# Reshaping an antibody Fv against a DUF951 protein

Our target was a DUF951 domain-containing protein from Chloroflexota: MSQESTPQEPSVQPGDLVTLRKPHPCGSRQWVVSRIGADIGLTCTGCGRTVLLPRHEFRGKVQHITRRPEG

Our starting binder was this antibody Fv: VH: EVKLQESGPGLVAPSQSLSITCTVSGFSLTDFLINWVRQPPGKGLEWLGMIVGSVYTSYNSALKSRLSISKDNSKSQVFLKMNSLQTDDTARYYCARISYGDEKGDGAYWGQGTSVTVSS VL: DIELTQSPASLAVSLGQRATISCRASKSLTKNGKDLLFWYQQKPGQPPKLLIYLASNRASGVPDRFWGSGSGTDFTLNIHPVEEEDAATYYCQHKGDDSSTFGAGTKLEIK

Predicted complex (target, then binder):
Amino acid sequence: MSQESTPQEPSVQPGDLVTLRKPHPCGSRQWVVSRIGADIGLTCTGCGRTVLLPRHEFRGKVQHITRRPEG
Amino acid sequence: EVKLQESGPGLVAPSQSLSITCTVSGFSLTDFLINWVRQPPGKGLEWLGMIVGSVYTSYNSALKSRLSISKDNSKSQVFLKMNSLQTDDTARYYCARISYGDEKGDGAYWGQGTSVTVSS
Amino acid sequence: DIELTQSPASLAVSLGQRATISCRASKSLTKNGKDLLFWYQQKPGQPPKLLIYLASNRASGVPDRFWGSGSGTDFTLNIHPVEEEDAATYYCQHKGDDSSTFGAGTKLEIK
Repeated sequence: MSQESTPQEPSVQPGDLVTLRKPHPCGSRQWVVSRIGADIGLTCTGCGRTVLLPRHEFRGKVQHITRRPEG
Repeated sequence: EVKLQESGPGLVAPSQSLSITCTVSGFSLTDFLINWVRQPPGKGLEWLGMIVGSVYTSYNSALKSRLSISKDNSKSQVFLKMNSLQTDDTARYYCARISYGDEKGDGAYWGQGTSVTVSS
Repeated sequence: DIELTQSPASLAVSLGQRATISCRASKSLTKNGKDLLFWYQQKPGQPPKLLIYLASNRASGVPDRFWGSGSGTDFTLNIHPVEEEDAATYYCQHKGDDSSTFGAGTKLEIK
């Protein structure tokens, strides 16, 4: 494992589809990035709830990112 | 107070396009999933699709080729467009913000719906 | 695609009695240990009202006389005791991440 990490990995933008490693209590693991800033805003596509994750928590929880073009 | 209100054309000719606007207040569209649902007179509910975040959409597979959902967060508006209308598209069209759980702000919030009649 | 079959299409129940409404799915609605089945109440001229989420959880403000049960493919909404204001049409719904389906509805009348 490298001691140098690429900054901002994973990089996300609003509209990206995110799969988190652990399911939300509603049973879904699928989220859409609703906003970015000091924290990452995610909205669950299953139950519609939004959460804010600090970027370090997001990095530890994300399993997969599917990037979507923004209009 | 969370509020959603639909506004549409009322009467549309067959083969034309439908445009409905959902205007919301009491919450930020940026942070919420918005559903579209319709109900033909005297019949059941039919889910049309949803928009999440800035541009993520999904649609009822039977209607997907004719549907488009978009939004403008700065105007607090969500838009439904449906092409190639037929008489069986006559229905009341609803927008709804639905999030479920025990947290503050969870719940199902529906507009009153707007009636659309497709008639030649 | 998931189909939901509600039964009966309509029923009439005396005040104080129990109403039981069934919803059967064409395939399992279980995802990560949760049953993605929802119940709505709709009165004439009104939008639907969410009663039950994730098969058995009452939405805020819903009286204890409403409860949901079942799992997998077979689900039930129960109303006991039935009150006059419960006259309405009841819909089951499945909601996944990218799709949703409603049952055809069950009309409850008070006799």

The site combined target strands, carrying Gln30, Val32, Thr43 and Arg49, with loops around Cys26 and Cys47. The heavy chain lay mostly over the strands, and the light chain mostly against the loops. Numbering is sequential along each chain, with binder residues marked heavy or light.

Every structure here was predicted, and every binding outcome was computed from those structures rather than measured. Each variant was made from the best design so far, which we'll call the working design.

## Light Lys31Arg + light Asp97His

The predicted effect on binding was unfavorable. Light Asp97, in CDR-L3, had hydrogen-bonded to target Ser28, Thr45 and the Gly46 backbone. Histidine still lay against target Gln30 but replaced that network with a backbone bond to Thr45, suggesting that a compact carboxylate fitted better. Light position 31 only grazed target Gly27 with either side chain.

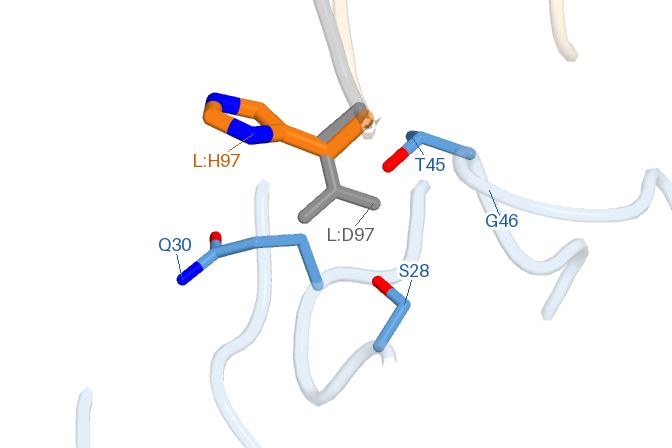
Light Asp97His near target Ser28, Gln30, Thr45 and Gly46, with the old side chain gray, the new one orange and target residues blue. Throughout, dashed lines are the polar contacts of just the one model drawn; the description keeps to bonds found in a majority of the models.

## Heavy Asp31Ile + heavy Tyr56Glu

This pair was predicted to hinder binding severely. Heavy Asp31 had formed a salt bridge with target Arg35, while heavy Tyr56 covered target Leu17, Val32 and Thr45. The variant could not be placed reliably, so we can only suspect that a charge was unwelcome on that largely nonpolar patch.

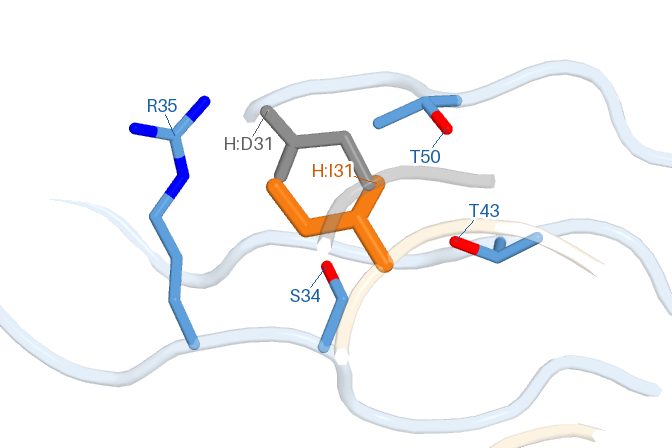
Heavy Asp31Ile with target Ser34, Arg35, Thr43 and Thr50.

## Light Lys95Tyr + light Asp97Asn

Against the working design, computed binding was far worse. Both original CDR-L3 residues had hydrogen-bonded to target Thr45, the lysine to its backbone. Removing both charges may have disrupted that polar cluster, but no dependable pose emerged to show how.

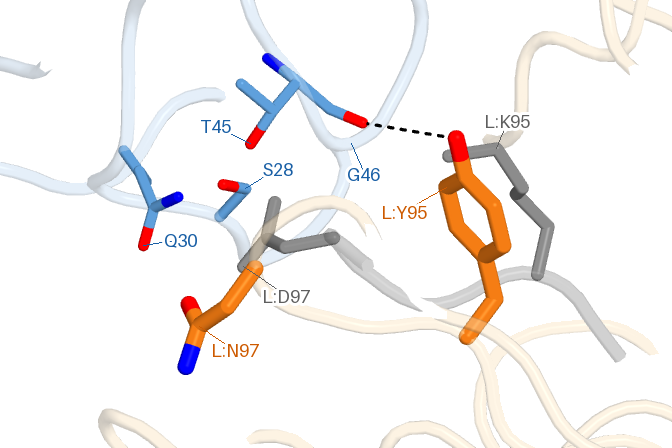
Light Lys95Tyr + light Asp97Asn with target Ser28, Gln30, Thr45 and Gly46.

## Heavy Ser99Leu + light Leu36Arg

Here the model expected binding to rise. Light Leu36, in CDR-L1, had scarcely reached target Cys26, whereas arginine hydrogen-bonded to the backbones of both Cys26 and Gly46. Its long side chain ends in donors well suited to exposed carbonyls. Heavy Leu99 rested on target Gly48, as serine had, although heavy Glu103 and Asp106 lost contacts with target Arg49. Both substitutions entered the working design, sharing the credit.

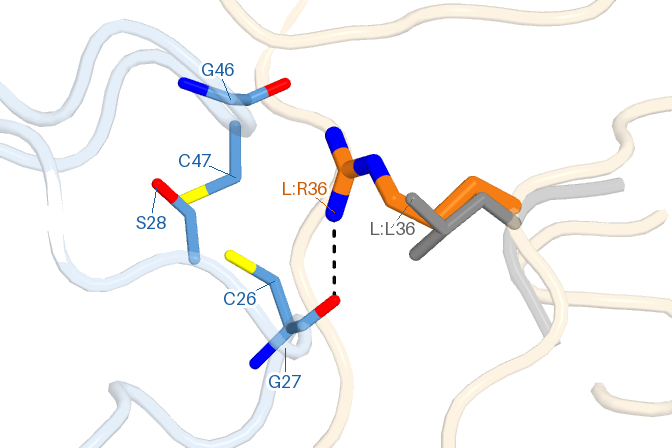
Light Leu36Arg with target Cys26, Gly27, Gly46 and Cys47.

## Heavy Val52Pro + heavy Gly53Tyr

This variant was expected to fall far short of the working design. In CDR-H2, heavy Val52 had sat against target Val32 and Thr43, with heavy Gly53 skimming the surface beside it. The new pose was too uncertain to interpret. Proline's rigidity, tyrosine's bulk or both may have distorted the loop.

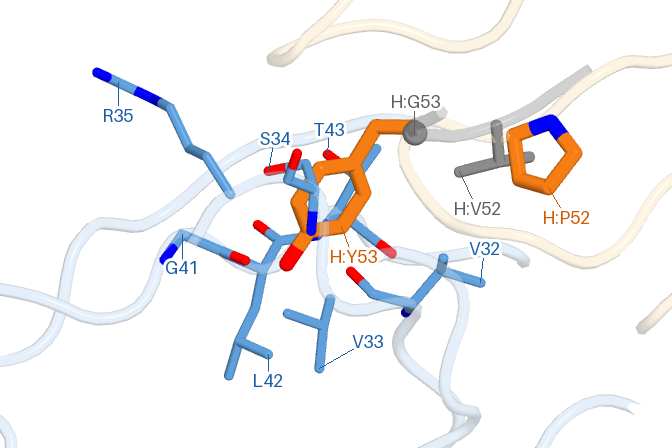
Heavy Val52Pro + heavy Gly53Tyr, laid onto the earlier design's pose, near target Val32, Ser34 and Thr43.

## Heavy Met50His + light Asp97Ser

Built from the working design, this was a much weaker predicted binder. Light Ser97 kept hydrogen bonds to target Ser28 and Thr45 but missed the Gly46 backbone. Heavy position 50 stayed at the fringe of target Thr45. Elsewhere, heavy Asp31 lost a backbone bond to target Thr43, while heavy Asp106 regained its salt bridge to target Arg49. These modest shifts did not readily explain so large a drop.

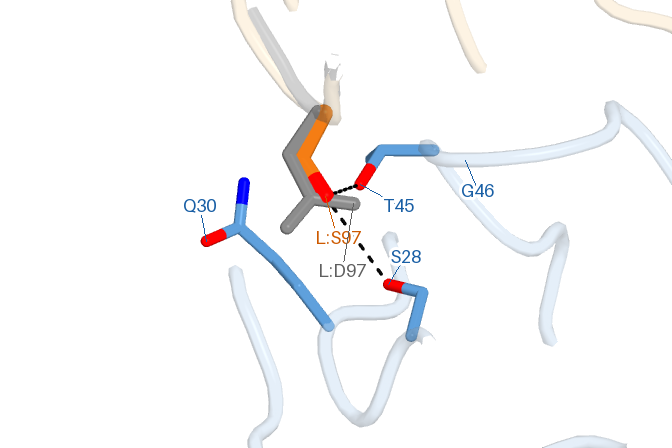
Light Asp97Ser with target Ser28, Gln30, Thr45 and Gly46.

## Heavy Thr57Val + heavy Tyr100Trp

The predicted effect on binding was essentially nil. In CDR-H3, tryptophan leaned on target Cys47 as tyrosine had, though without the bond between their backbones. Heavy position 57 lost a faint contact with target Arg68, and heavy Asp106 paired with target Arg49. Gains and losses may have cancelled, and the working design stayed unchanged.

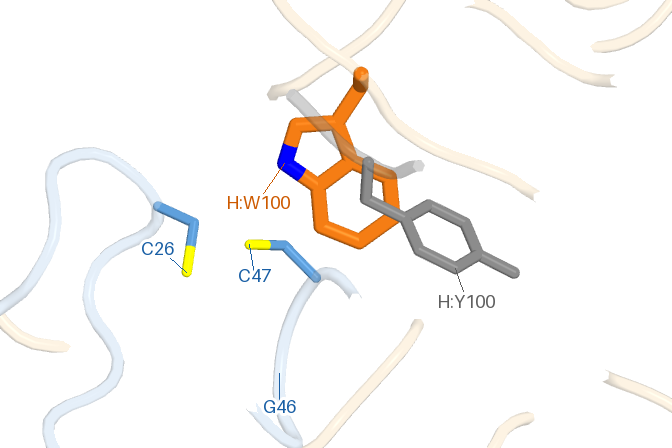
Heavy Tyr100Trp with target Cys26, Gly46 and Cys47.

## Heavy Asp31Ser + heavy Tyr56Phe

Together, these hindered modelled binding. Heavy Ser31 exchanged the salt bridge with target Arg35 for a hydrogen bond to Ser34. Heavy Phe56 preserved the ring's packing against target Leu17, Val32, Thr45 and Arg68. Either the lost charge or the lost hydroxyl could have mattered, and this pair could not separate them.

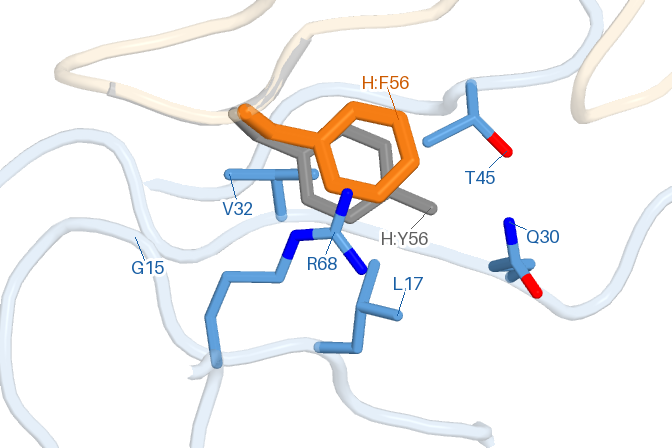
Heavy Tyr56Phe with target Leu17, Gln30, Val32, Thr45 and Arg68.

## Heavy Ser54Asp + light Lys31Ser

Compared with the working design, computed binding was better. Light Ser31 hydrogen-bonded to the backbone of target Gly27, which lysine had merely brushed, so a short donor plausibly suited that distance. Heavy Asp54 made no lasting contact where serine had skimmed target Pro14 and Gly15. Meanwhile, target Thr45 gained a bond from the light Asp97 backbone and lost its packing with heavy Tyr56. Both substitutions were carried forward.

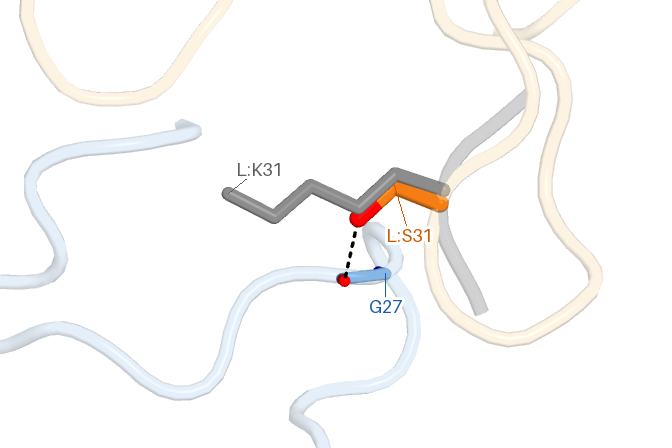
Light Lys31Ser beside target Gly27.

## Heavy Tyr100Asn + light Ser31Pro + light Asp98Phe

The model expected binding to fall sharply. Heavy Asn100 largely let go of target Cys47, and light Pro31, having no donor, lost the bond to target Gly27. Light Phe98 traded a hydrogen bond to target Gln30 for packing against Leu17 and Gln30. Heavy Asp31 and Leu99 also shed contacts, and the new packing apparently could not compensate.

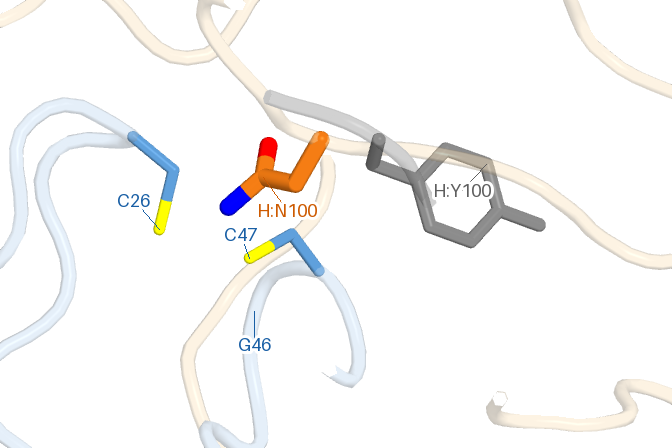
Heavy Tyr100Asn with target Cys26, Gly46 and Cys47.

## Heavy Ala108Asp + light Lys95Tyr

The computed effect on binding was unfavorable. Light Tyr95 lay against target Gly46 but gave up lysine's bond to the Thr45 backbone, probably a poor exchange. Heavy position 108 had no stable contact before or after, although its new charge could have acted indirectly.

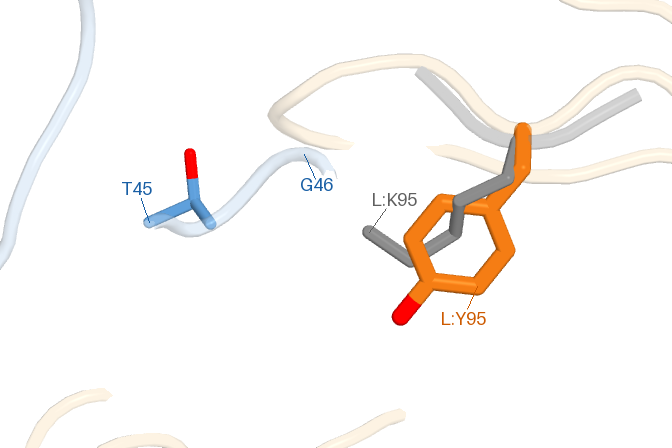
Light Lys95Tyr with target Thr45 and Gly46.

## Light Asn32Tyr + light Leu54Trp + light Asp97Arg

These substitutions were predicted to hinder binding greatly. Light Tyr32 kept asparagine's packing but lost its bond to the target Gly27 backbone. Light Trp54 extended from target Cys26 onto Pro25. Light Arg97 bonded to target Gln30, surrendering aspartate's side-chain bonds to Ser28, Thr45 and Gly46. Added bulk seemed a poor replacement for well-placed polar groups.

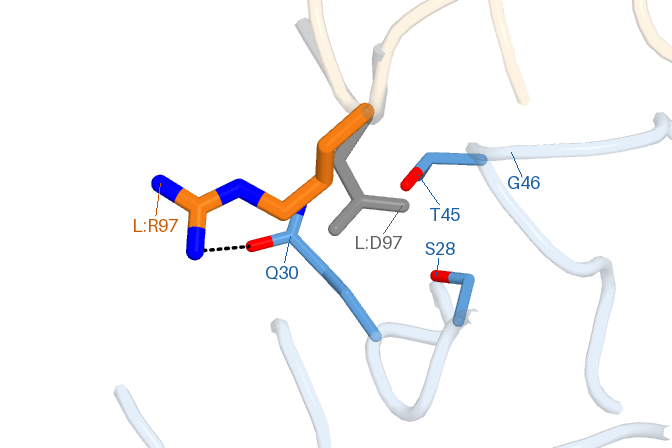
Light Asp97Arg with target Ser28, Gln30, Thr45 and Gly46.

## Heavy Leu99Phe + light Ser31Tyr

Set beside the working design, predicted binding was worse. Heavy Phe99 covered target Gly48 and Arg49 just as leucine had. Light Tyr31 lost serine's bond to target Gly27, and light Asp97 lost its backbone bond to target Thr45. Those losses offered a likely explanation, without clearing the phenylalanine.

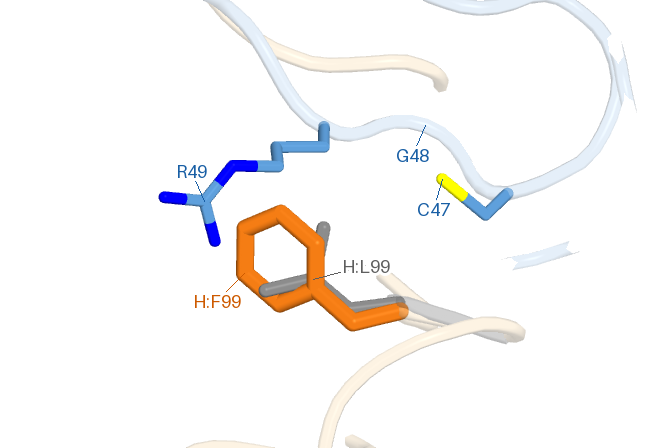
Heavy Leu99Phe with target Cys47, Gly48 and Arg49.

## Heavy Leu99Ser + light Arg36Leu

With these starting residues restored, the model expected binding to fall. Heavy Ser99 hardly reached target Gly48 and Arg49, and light Leu36 could not supply arginine's bonds to target Cys26 and Gly46. This supported the value of the earlier pair, still without dividing the credit.

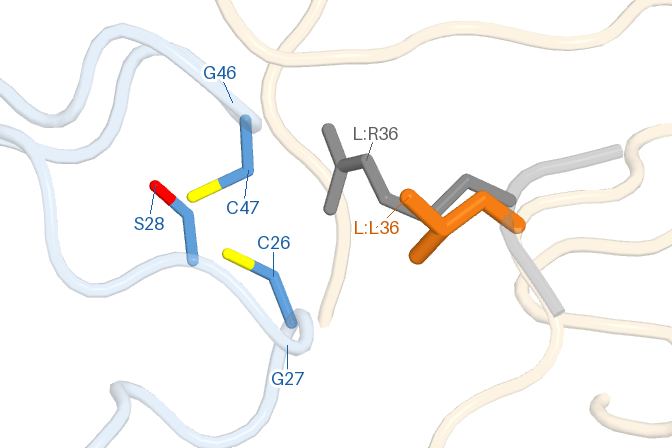
Light Arg36Leu with target Cys26, Gly27, Gly46 and Cys47.

## Heavy Leu99Ser + light Arg36Gln

This variant was expected to bind far less well than the working design. Heavy Ser99 again lost leucine's packing, while light Gln36 bonded to the backbone of target Cys26 but not Gly46. Only light position 36 differed from the previous variant, so glutamine seemed to fare even worse than leucine despite its hydrogen bond. The contacts did not explain why.

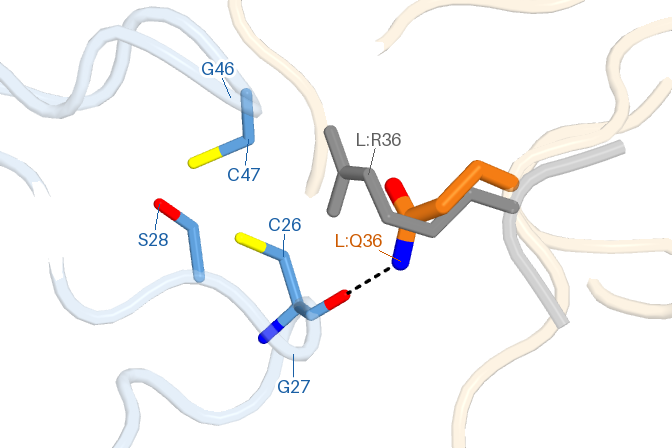
Light Arg36Gln with target Cys26, Gly27, Gly46 and Cys47.

## Heavy Gly53Arg + heavy Tyr56Leu

This pair made a far weaker predicted binder than the working design. Heavy Arg53 reached target Ser34 and bonded to Thr50, while heavy Leu56 met target Val32 and Arg68 but left Leu17. The salt bridge to target Arg35 disappeared, as did some contacts with Thr45. Perhaps accommodating arginine, losing the ring or both shifted the wider interface.

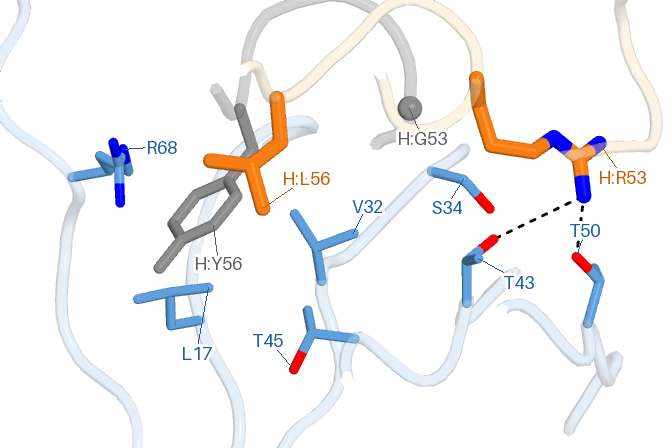
Heavy Gly53Arg + heavy Tyr56Leu with target Leu17, Val32, Ser34, Thr50 and Arg68.

## Heavy Asp31Glu + heavy Leu99Tyr + light Ser31Arg

The modelled effect on binding was unfavorable. Heavy Glu31 kept the charge yet lost the salt bridge to target Arg35. Heavy Tyr99 found no partners beyond leucine's, target Gly48 and Arg49. Light Arg31 lost the bond to target Gly27, again suggesting that a long side chain fitted poorly there.

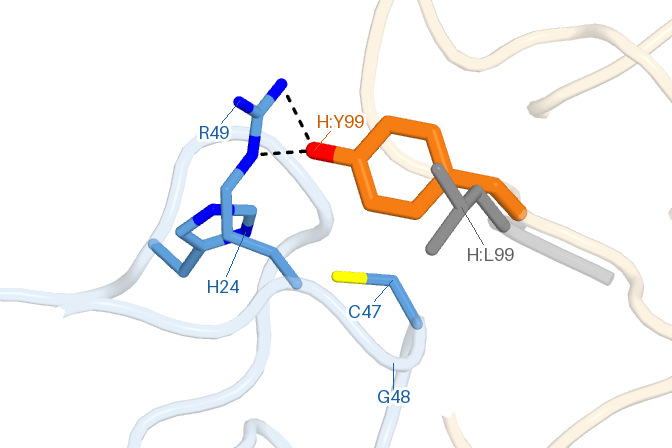
Heavy Leu99Tyr with target His24, Cys47, Gly48 and Arg49.

## Heavy Asp31Gly + heavy Ile34Val + heavy Val55Leu

These substitutions were predicted to help binding. Heavy Leu55 settled against target Pro14, Gly15 and Arg68, which the shorter valine had only grazed. Heavy Gly31 gave up target Arg35 and Thr50 and made a backbone bond to Thr43, while heavy position 34 remained without steady contact. The added packing may have outweighed the lost salt bridge, though no substitution was isolated. All three were kept.

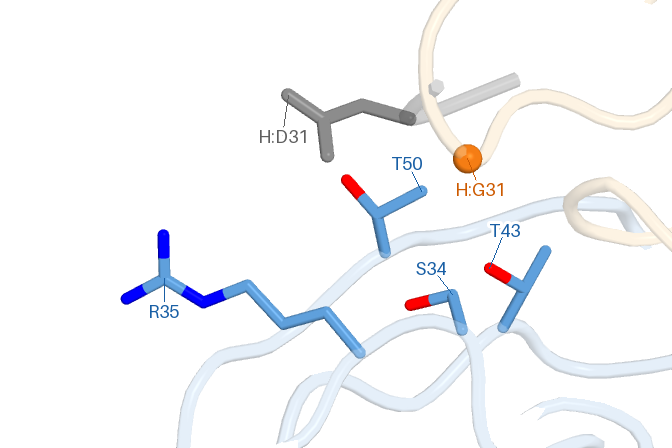
Heavy Asp31Gly with target Ser34, Arg35, Thr43 and Thr50.

## What this target wanted from a binder

That last variant was the best overall, with a confidently modelled interface and far better predicted binding than the start. It carried heavy Asp31Gly + Ile34Val + Ser54Asp + Val55Leu + Ser99Leu and light Lys31Ser + Leu36Arg.

Its sequence was: VH: EVKLQESGPGLVAPSQSLSITCTVSGFSLTGFLVNWVRQPPGKGLEWLGMIVGDLYTSYNSALKSRLSISKDNSKSQVFLKMNSLQTDDTARYYCARILYGDEKGDGAYWGQGTSVTVSS VL: DIELTQSPASLAVSLGQRATISCRASKSLTSNGKDRLFWYQQKPGQPPKLLIYLASNRASGVPDRFWGSGSGTDFTLNIHPVEEEDAATYYCQHKGDDSSTFGAGTKLEIK

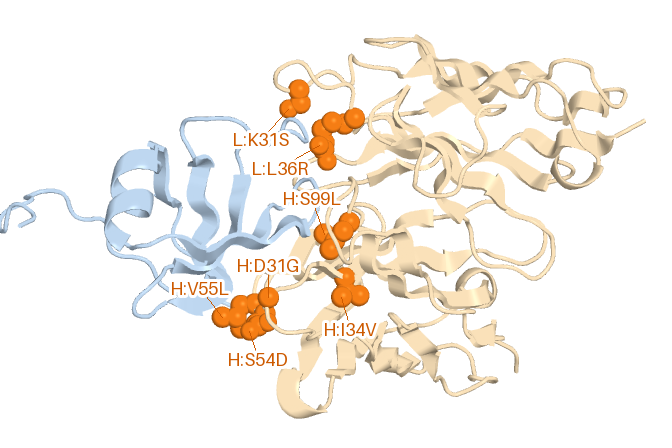
The final complex, with the target pale blue, the binder pale orange and side chains that differ from the start as orange spheres.

So what should we take away? On the light chain, the predictions favored polar side chains of the right length to reach the target's loop backbones: Ser31 and Asn32 for target Gly27, Arg36 for target Cys26 and Gly46, and Lys95 for target Thr45. Light Asp97 tied together target Ser28, Thr45 and Gly46, and every variant replacing it did worse, though always alongside other substitutions.

On the heavy chain, they favored nonpolar packing: Val52 on target Val32 and Thr43, leucines at 55 and 99 on target Pro14 and Gly48 respectively, Tyr56 over target Leu17 and Val32, and an aromatic ring at 100 against target Cys47. The acidic heavy Glu103 and Asp106 paired with target Arg49, whereas the salt bridge to target Arg35 was dispensable in the final combination.

The predictions disfavored combinations that put bulk at heavy 53 or light 31, put proline at heavy 52 or light 31, replaced heavy Tyr56, or traded the light chain's hydrogen bonds for larger rings.